Interviewer: The target is a putative bacterial pterin-4-alpha-carbinolamine dehydratase, and the site lies mostly on two helical stretches. The binder is an antibody Fv.

Target sequence: MSEHALSQPAIHLALKHLPSWQYQNNFIVNSYRFKNFVQAFEFMGRVADYAEQQNHHPDWSNCYNKVDISLTTHELGGVSERDFKLATLIEDLYQQYYLTK

Starting binder: VH: QVQLVQSGAEVKKPGASVKVSCKASGYDLKFSLVHWVRQAPGQGLEWMGYIRILIRSTNYHQNFKDRVTMTRDTSISTAYMELSRLRSDDTAVYYCARLSLLEFESYNMRPWGQGTTVTVSS VL: DIVMSQSPSSLSASVGDRVTITCKSSQSLYDSLAEHNMLAWYQQKPGKSPKLLIYWASSLESGVPDRFSGSGSGTDFTLTISSLQPEDFATYYCQQDRDNYTFGQGTKLEIK

In silico complex, binder last:
């Protein structure tokens, strides 16, 4: 893993592979919506498992069927590879199990 | 150390299909795109598309969209490319190449597999 | 597709020569958010897979000799080999990744 905050150009290149995510105020952020609260909470539980495995945790909130997720690496003062690894796991989890057609 | 190893050469008749494998050794393909690029004899490189390994998401070049299928088996770190309704002008060397989604300072194709020769002849 | 045109299609040169190969794209490869030109150069020897030399038009890939350099921006790009070595006789391809992926048709560099 990298031990430094990413440059803004590096963040924008990485976001090409996470098109629903945005860079805002030194965080990468996304919002997810679900069929109901039960699915939103289940999703958060699966994200929590990834966060524990990666030893890296989101700044997030839930309101009914919406989950707002913000990622940064506070000890590095910005967005790092750890944030993008977790964001990638989160996005792939959503796409695989929760994205409806 | 880290390599992509492709399946062996194939000889096919027009109208058949071919499925080429690309196995990673020394690392996990989970957070990767696997690109497929072909090269006809004496010709240049032609990008066919990629698969995003974790979720099987694909992006095919329009020239191959209706004949190519890219898949994977994450349990054995292997990607596959299948090309159907083969024609004689599909005779080429087919390469796989990895792009790591976690190498944030340069998103480039490396490493490449050794290539798989597919010959289509009547 | 962004069309990539290389020049020349083939080139004869001697060991020690300075060699330039050009690549022109049908659209600008500059990405203002990434602050890079989305252009790479590859070397391919007969019977071998391509090898990355240069990315972002001018950045040297790790392990590539510094006699290789890239320059240019927008739609016009150049690969330079400052003092040709015997192992440099190969085919060279430019490649864009601004919008999907497209390779130039290649430039074959032969010993004179």
């Amino acid at each position: 893993m990298s031990e430094h905050a990413l440059s803004q150009p590096a963040i924008h290149l990485a976001l090409k592979h996470l098109p629903s995510w945005q860079y805002q105020n030194n965080f990468i952020v996304n919002s997810y919506r679900f069929k109901n609260f039960v699915q939103a909470f289940e999703f958060m539980g699966r994200v929590a498992d990834y966060a524990e495995q990666q030893n890296h945790h989101p700044d997030w909130s839930n309101c009914y069927n919406k989950v707002d997720i913000s990622l940064t690496t506070h000890e590095l003062g910005g967005v790092s590879e750890r944030d993008f690894k977790l964001a990638t796991l989160i996005e792939d989890l959503y796409q695989q199990y929760y994205l409806t057609k | 150390q880290v390599q992509l190893v492709q399946s062996g050469a194939e000889v096919k008749k027009p109208g058949a299909s071919v499925k080429v494998s690309c196995k990673a050794s020394g690392y996990d393909l989970k957070f990767s795109l696997v690109h497929w690029v072909r090269q006809a004899p004496g010709q240049g490189l032609e990008w066919m598309g990629y698969i995003r390994i974790l979720i099987r998401s694909t992006n095919y070049h329009q020239n191959f969209k209706d004949r190519v299928t890219m898949t994977r088996d994450t349990s054995i770190s292997t990607a596959y490319m299948e090309l159907s309704r083969l024609r004689s002008d599909d005779t080429a060397v087919y390469y796989c190449a990895r792009l790591s989604l976690l190498e944030f300072e340069s998103y480039n194709m490396r490493p490449w597999g050794q290539g798989t020769t597919v010959t289509v002849s009547s | 597709d962004i069309v990539m045109s290389q020049s020349p299609s083939s080139l004869s040169a001697s060991v020690g020569d300075r060699v330039t190969i050009t690549c022109k794209s049908s659209q600008s490869l500059y990405d203002s958010l990434a602050e890079h030109n989305m252009l790479a150069w590859y070397q391919q020897k007969p019977g071998k897979s391509p090898k990355l030399l240069i990315y972002w038009a001018s950045s040297l890939e790790s392990g590539v000799p510094d006699r290789f350099s890239g320059s240019g921006s927008g739609t016009d790009f150049t690969l330079t080999i400052s003092s040709l070595q015997p192992e440099d006789f190969a085919t060279y391809y430019c490649q864009q990744d601004r919008d999907n992926y497209t390779f130039g048709q290649g430039t074959k560099l032969e010993i004179k």

Designer: All the structures and binding outcomes here are computational estimates, and none has been measured. Numbering is sequential along each chain. Binder residues are marked heavy-chain or light-chain, and the rest are the target's. Each variant is compared with the baseline, the best design so far.

Interviewer: Light-chain Ala34 rests against Leu13. Does Ala34Tyr leave affinity intact?

Designer: No, predicted affinity drops sharply, so alanine stays. No reliable pose emerges to explain why, though the ring may be too large for this spot.

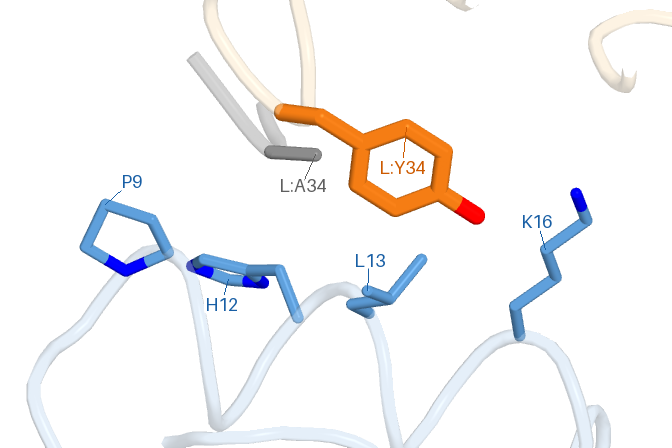
Light-chain Ala34Tyr is shown with Pro9, His12, Leu13 and Lys16, with the old side chain gray, the new one orange and target residues blue. Throughout, dashed lines are the polar contacts of just the one model drawn; the text counts only contacts that most of the models share.

Interviewer: How would you characterise light-chain Ala34Val, at that same contact with Leu13?

Designer: Predicted binding improves, making this the baseline. Valine reaches both His12 and Leu13, although light-chain Met38 and Trp56 lose touch with Leu13. A little extra nonpolar bulk seems to fit where an aromatic ring does not.

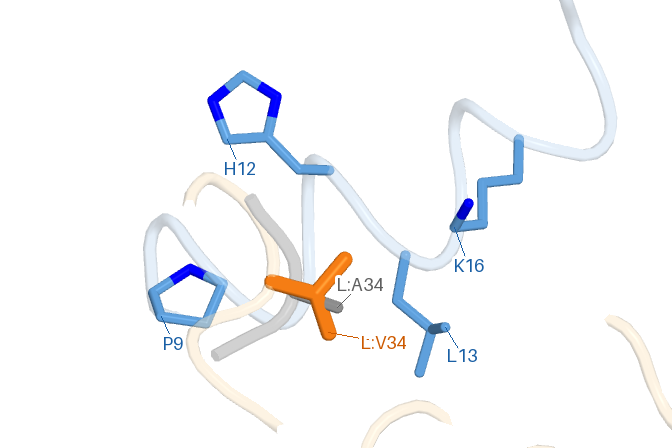
Light-chain Ala34Val is shown with Pro9, His12, Leu13 and Lys16.

Interviewer: Light-chain Leu33 lies against His12. Should the Leu33Tyr variant bind worse than the baseline?

Designer: Yes, it is predicted to bind worse, so leucine stays. Tyrosine still meets His12, and light-chain Trp56 regains Leu13, while heavy-chain Leu33 loses His17. That exchange doesn't clearly explain the decline.

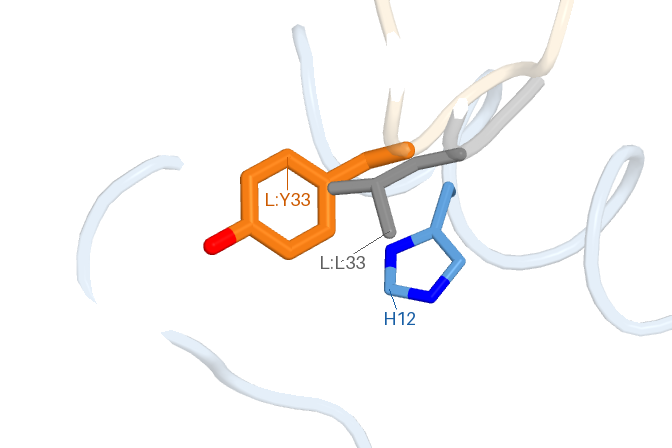
Light-chain Leu33Tyr is shown beside His12.

Interviewer: Heavy-chain Leu54 touches Thr88, Leu89 and Asp92. What is the predicted consequence of Leu54Ile?

Designer: None, or nearly so, and the baseline stands. Isoleucine keeps only the Asp92 contact, which suggests that the other two contribute little here.

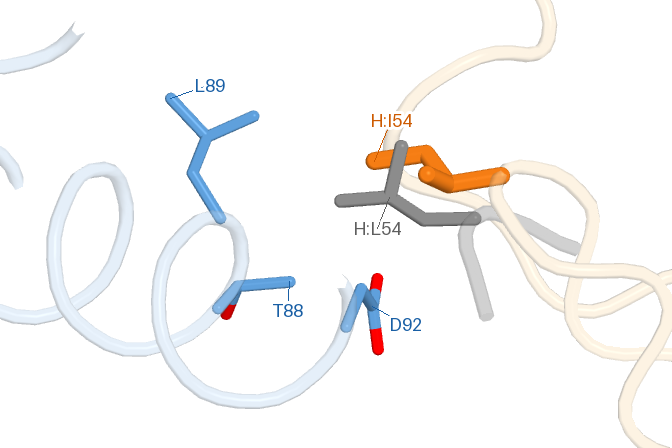
Heavy-chain Leu54Ile is shown with Thr88, Leu89 and Asp92.

Interviewer: Heavy-chain Ile55 contacts Glu91, Asp92 and Gln95, with a backbone hydrogen bond to Asp92. Is affinity unchanged by Ile55Asn?

Designer: No, predicted affinity rises greatly, and this becomes the baseline. Asparagine hydrogen-bonds to Asp92 and sits against it and Gln95. Heavy-chain Arg52 gains contact with Asp92, and light-chain Val34 with Lys16, while heavy-chain Leu33 loses His17. A compact polar group probably suits this acidic, polar patch better than a hydrocarbon does.

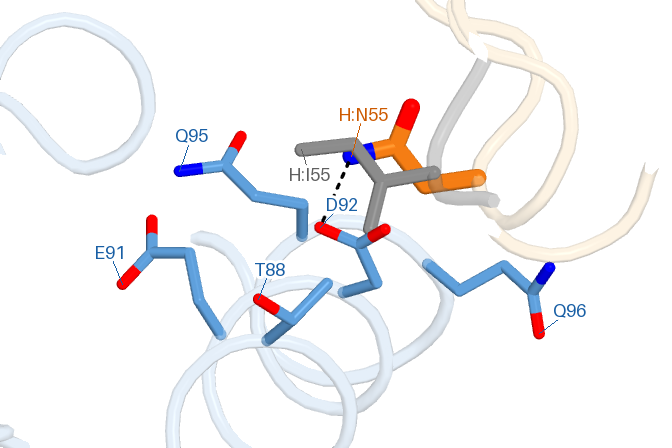
Heavy-chain Ile55Asn is shown with Glu91, Asp92, Gln95 and Gln96.

Interviewer: What is the outcome of heavy-chain Asn55Leu, which replaces that hydrogen-bonding partner of Asp92?

Designer: Severely impaired binding, by prediction, so asparagine stays. Leucine touches Glu91 and Asp92 without the hydrogen bond, and several other contacts go, including the packing of heavy-chain Arg52 against Asp92. Since leucine and asparagine are similar in size, polarity is the likely difference.

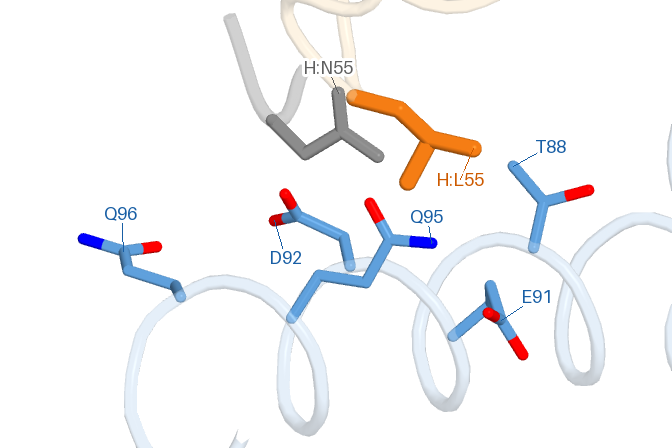
Heavy-chain Asn55Leu is shown with Glu91, Asp92 and Gln95.

Interviewer: One variant combines heavy-chain Arg52Lys and Arg56Ser with light-chain Tyr101Phe. The first arginine hydrogen-bonds to the His17 backbone and forms a salt bridge with Asp92. The second only grazes Gln96, as the tyrosine does His17. Should it bind worse?

Designer: Yes, weaker binding is expected, and none of the three is kept. Lysine merely brushes His17 and Thr88, while serine and phenylalanine make no lasting contact. Losing the arginine's link between the helices is a plausible cause, but this variant doesn't isolate it.

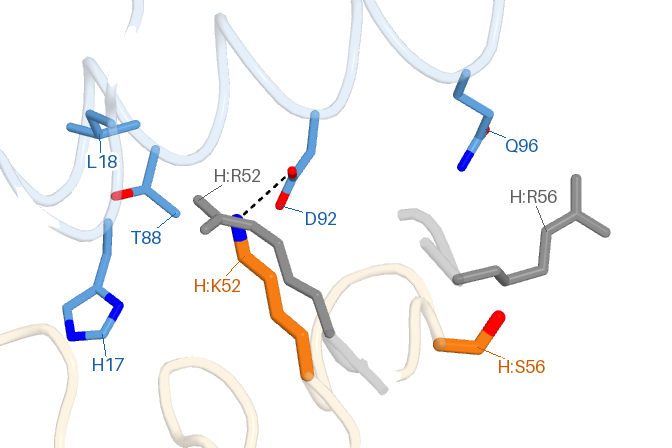
Heavy-chain Arg52Lys and Arg56Ser are shown with His17, Thr88, Asp92 and Gln96.

Interviewer: And heavy-chain Arg52His alone, at that link between His17 and Asp92? Give me the prediction.

Designer: Decline. Arginine stays. Histidine only skims Thr88, and heavy-chain Asn55 loses its hydrogen bond to Asp92. Being shorter and mostly uncharged, histidine probably cannot span both partners.

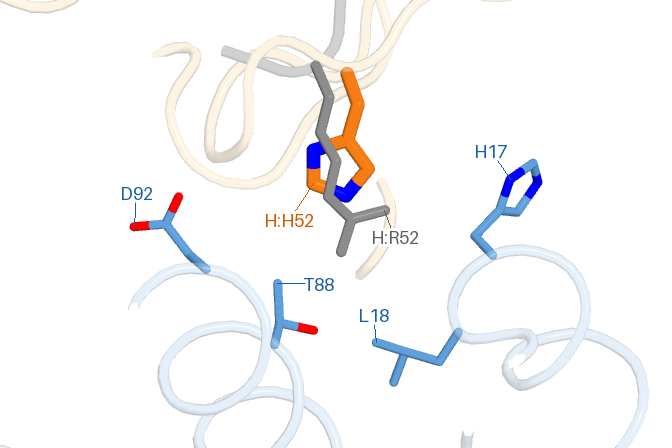
Heavy-chain Arg52His is shown with His17, Leu18, Thr88 and Asp92.

Interviewer: Heavy-chain Asn55 bonds to Asp92 and touches Gln95. Does Asn55Ser leave affinity intact?

Designer: Yes, predicted affinity is about the same, and the baseline keeps asparagine. Serine touches both residues but hydrogen-bonds to Gln95, as heavy-chain Ser57 now does too. The patch apparently accepts more than one arrangement of small polar groups.

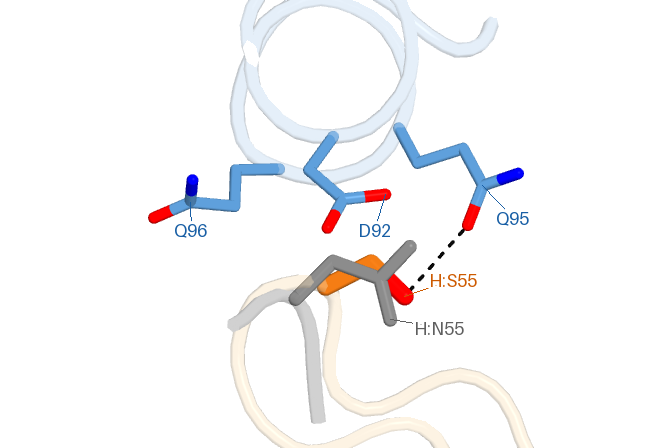
Heavy-chain Asn55Ser is shown with Asp92, Gln95 and Gln96.

Interviewer: Characterise heavy-chain Asn55Tyr, against that same pair of residues.

Designer: Modelled binding is greatly impaired, so it is set aside. Tyrosine touches Asp92 and Gln95 but hydrogen-bonds to neither, and heavy-chain Arg52 loses its packing against Asp92. The ring probably holds its hydroxyl too far out to do what serine's does.

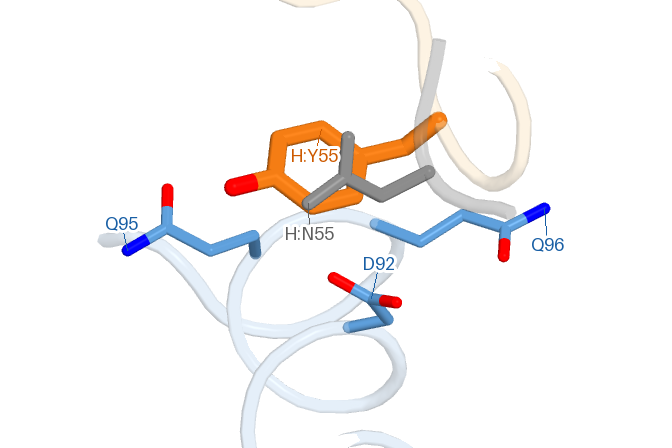
Heavy-chain Asn55Tyr is shown with Asp92, Gln95 and Gln96.

Interviewer: Heavy-chain Arg52Asn replaces the arginine joining His17 and Asp92. Should that bind worse than the baseline?

Designer: Yes, far worse in the prediction, so arginine remains. Asparagine keeps the bond to the His17 backbone, but the binder shifts. Heavy-chain Lys30 takes over the Asp92 salt bridge, heavy-chain Asn55 loses its hydrogen bond, and heavy-chain Phe31 loses Lys85. Holding His17 alone seems insufficient to preserve the pose.

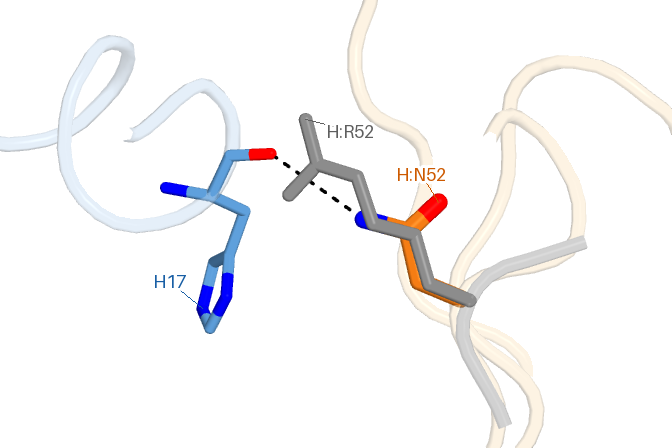
Heavy-chain Arg52Asn is shown with His17, with the old binder laid onto the new pose.

Interviewer: Heavy-chain Phe104 contacts Leu6, Ala14, Glu81 and Phe84, heavy-chain Tyr107 contacts Leu13, Ala14 and His17, and heavy-chain Asn55 bonds to Asp92. Briefly, what follows from Asn55Asp, Phe104Gln and Tyr107Phe together?

Designer: A steep predicted decline, leaving the baseline as it is. There is no trustworthy pose to read contacts from. Aspartate might repel Asp92, and glutamine might fill the largely nonpolar patch poorly, but no single replacement can be blamed.

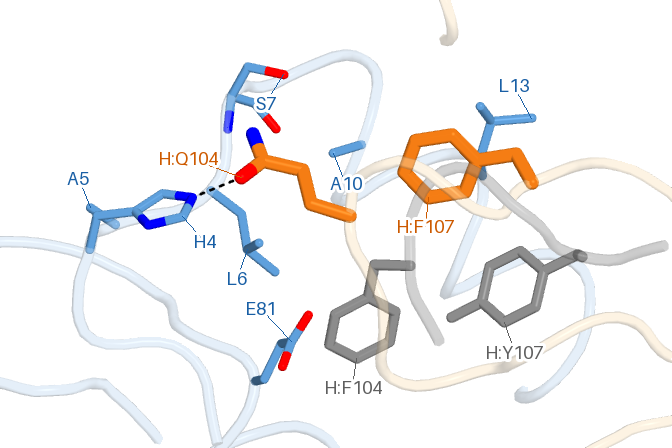
Heavy-chain Phe104Gln and Tyr107Phe are shown with Leu6, Ala10, Leu13 and Glu81.

Interviewer: Take heavy-chain Leu102Met and Tyr107Gln with light-chain Leu33Lys. The heavy-chain leucine touches Lys85, the tyrosine Leu13, Ala14 and His17, and the light-chain leucine His12. Is affinity unchanged?

Designer: No, predicted affinity actually increases, and all three enter the baseline. Methionine keeps Lys85, lysine keeps His12, and glutamine retains only Leu13. Heavy-chain Leu54 gains Thr88, while light-chain Val34 loses Lys16. These contacts don't explain the gain or show which replacement earns it.

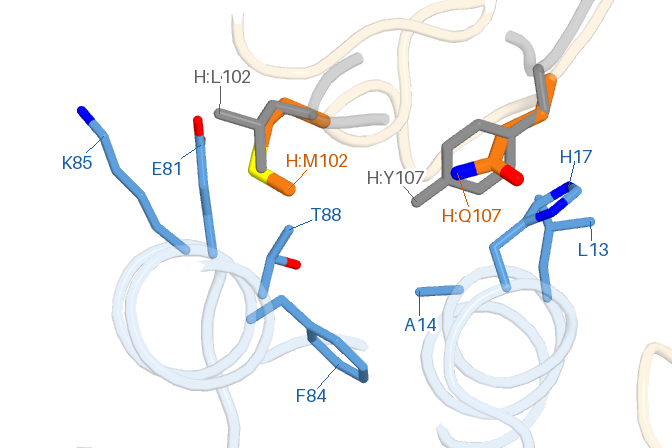
Heavy-chain Tyr107Gln and Leu102Met are shown with Leu13, Ala14, His17 and Lys85.

Interviewer: Heavy-chain Asn55 now bonds to Asp92 and touches Gln96. How does Asn55Leu fare on this baseline?

Designer: Predicted binding is impaired, so asparagine stays. Leucine again meets Glu91 and Asp92 without a hydrogen bond. Heavy-chain Arg52 loses its salt bridge, and heavy-chain Leu54 its backbone bond to Gln96, suggesting that asparagine supports its neighbours' polar contacts too.

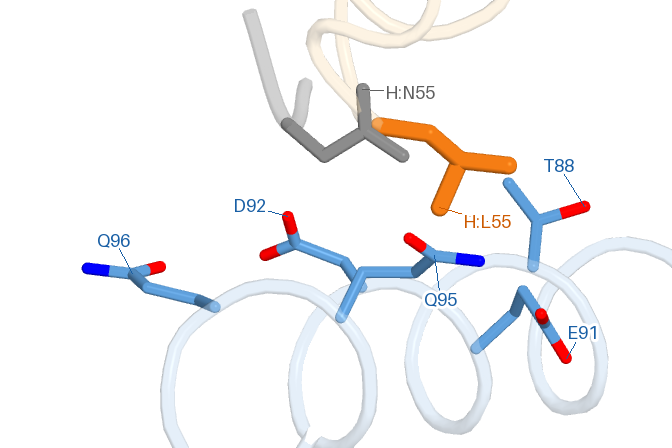
Heavy-chain Asn55Leu is shown with Glu91, Asp92 and Gln96.

Interviewer: Heavy-chain Leu99 only just reaches His17. Should the Leu99Gln variant bind worse?

Designer: No, it is expected to bind about as well, and leucine is retained. Glutamine's contact with His17 is just as faint, so this position probably matters little to the interface.

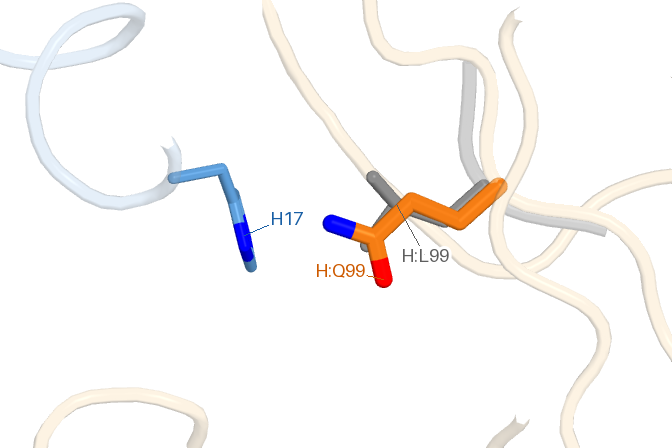
Heavy-chain Leu99Gln is shown beside His17.

Interviewer: Which design comes out best overall?

Designer: The one carrying light-chain Leu33Lys and Ala34Val with heavy-chain Ile55Asn, Leu102Met and Tyr107Gln. It is predicted to bind far better than the start, with a confidently modelled interface.

Its sequence: VH: QVQLVQSGAEVKKPGASVKVSCKASGYDLKFSLVHWVRQAPGQGLEWMGYIRILNRSTNYHQNFKDRVTMTRDTSISTAYMELSRLRSDDTAVYYCARLSLMEFESQNMRPWGQGTTVTVSS VL: DIVMSQSPSSLSASVGDRVTITCKSSQSLYDSKVEHNMLAWYQQKPGKSPKLLIYWASSLESGVPDRFSGSGSGTDFTLTISSLQPEDFATYYCQQDRDNYTFGQGTKLEIK

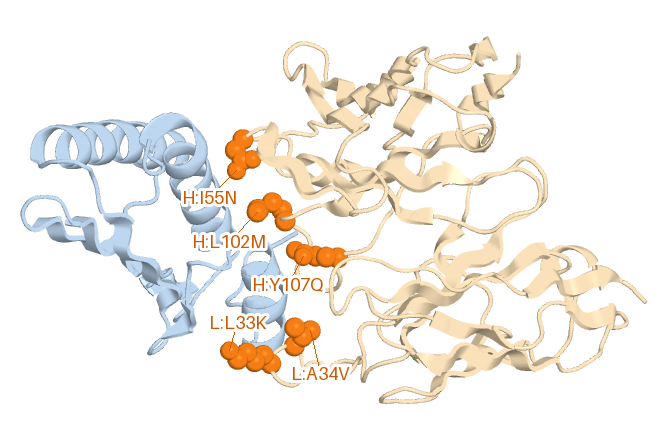
The whole final complex is shown with the target pale blue, the binder pale orange and side chains that differ from the start as orange spheres.

Interviewer: So what does this target want from a binder?

Designer: The predictions favor a polar network around Asp92: arginine at heavy-chain 52, bridging to the His17 backbone, and a small, neutral hydrogen-bonding residue, asparagine or serine, at heavy-chain 55. Against His12 and Leu13, they favor a modest nonpolar side chain, valine, at light-chain 34.

The best design also keeps heavy-chain Phe31 against Lys85, Thr88 and Leu89, heavy-chain Phe104 against Leu6, Ala14, Glu81 and Phe84, and light-chain Asp31 paired with Lys16, though none is tested alone. Methionine at heavy-chain 102, glutamine at heavy-chain 107 and lysine at light-chain 33 are supported only as a set.

The predictions argue against tyrosine at light-chain 33 or 34, leucine, isoleucine or tyrosine at heavy-chain 55, and shorter substitutes for heavy-chain Arg52.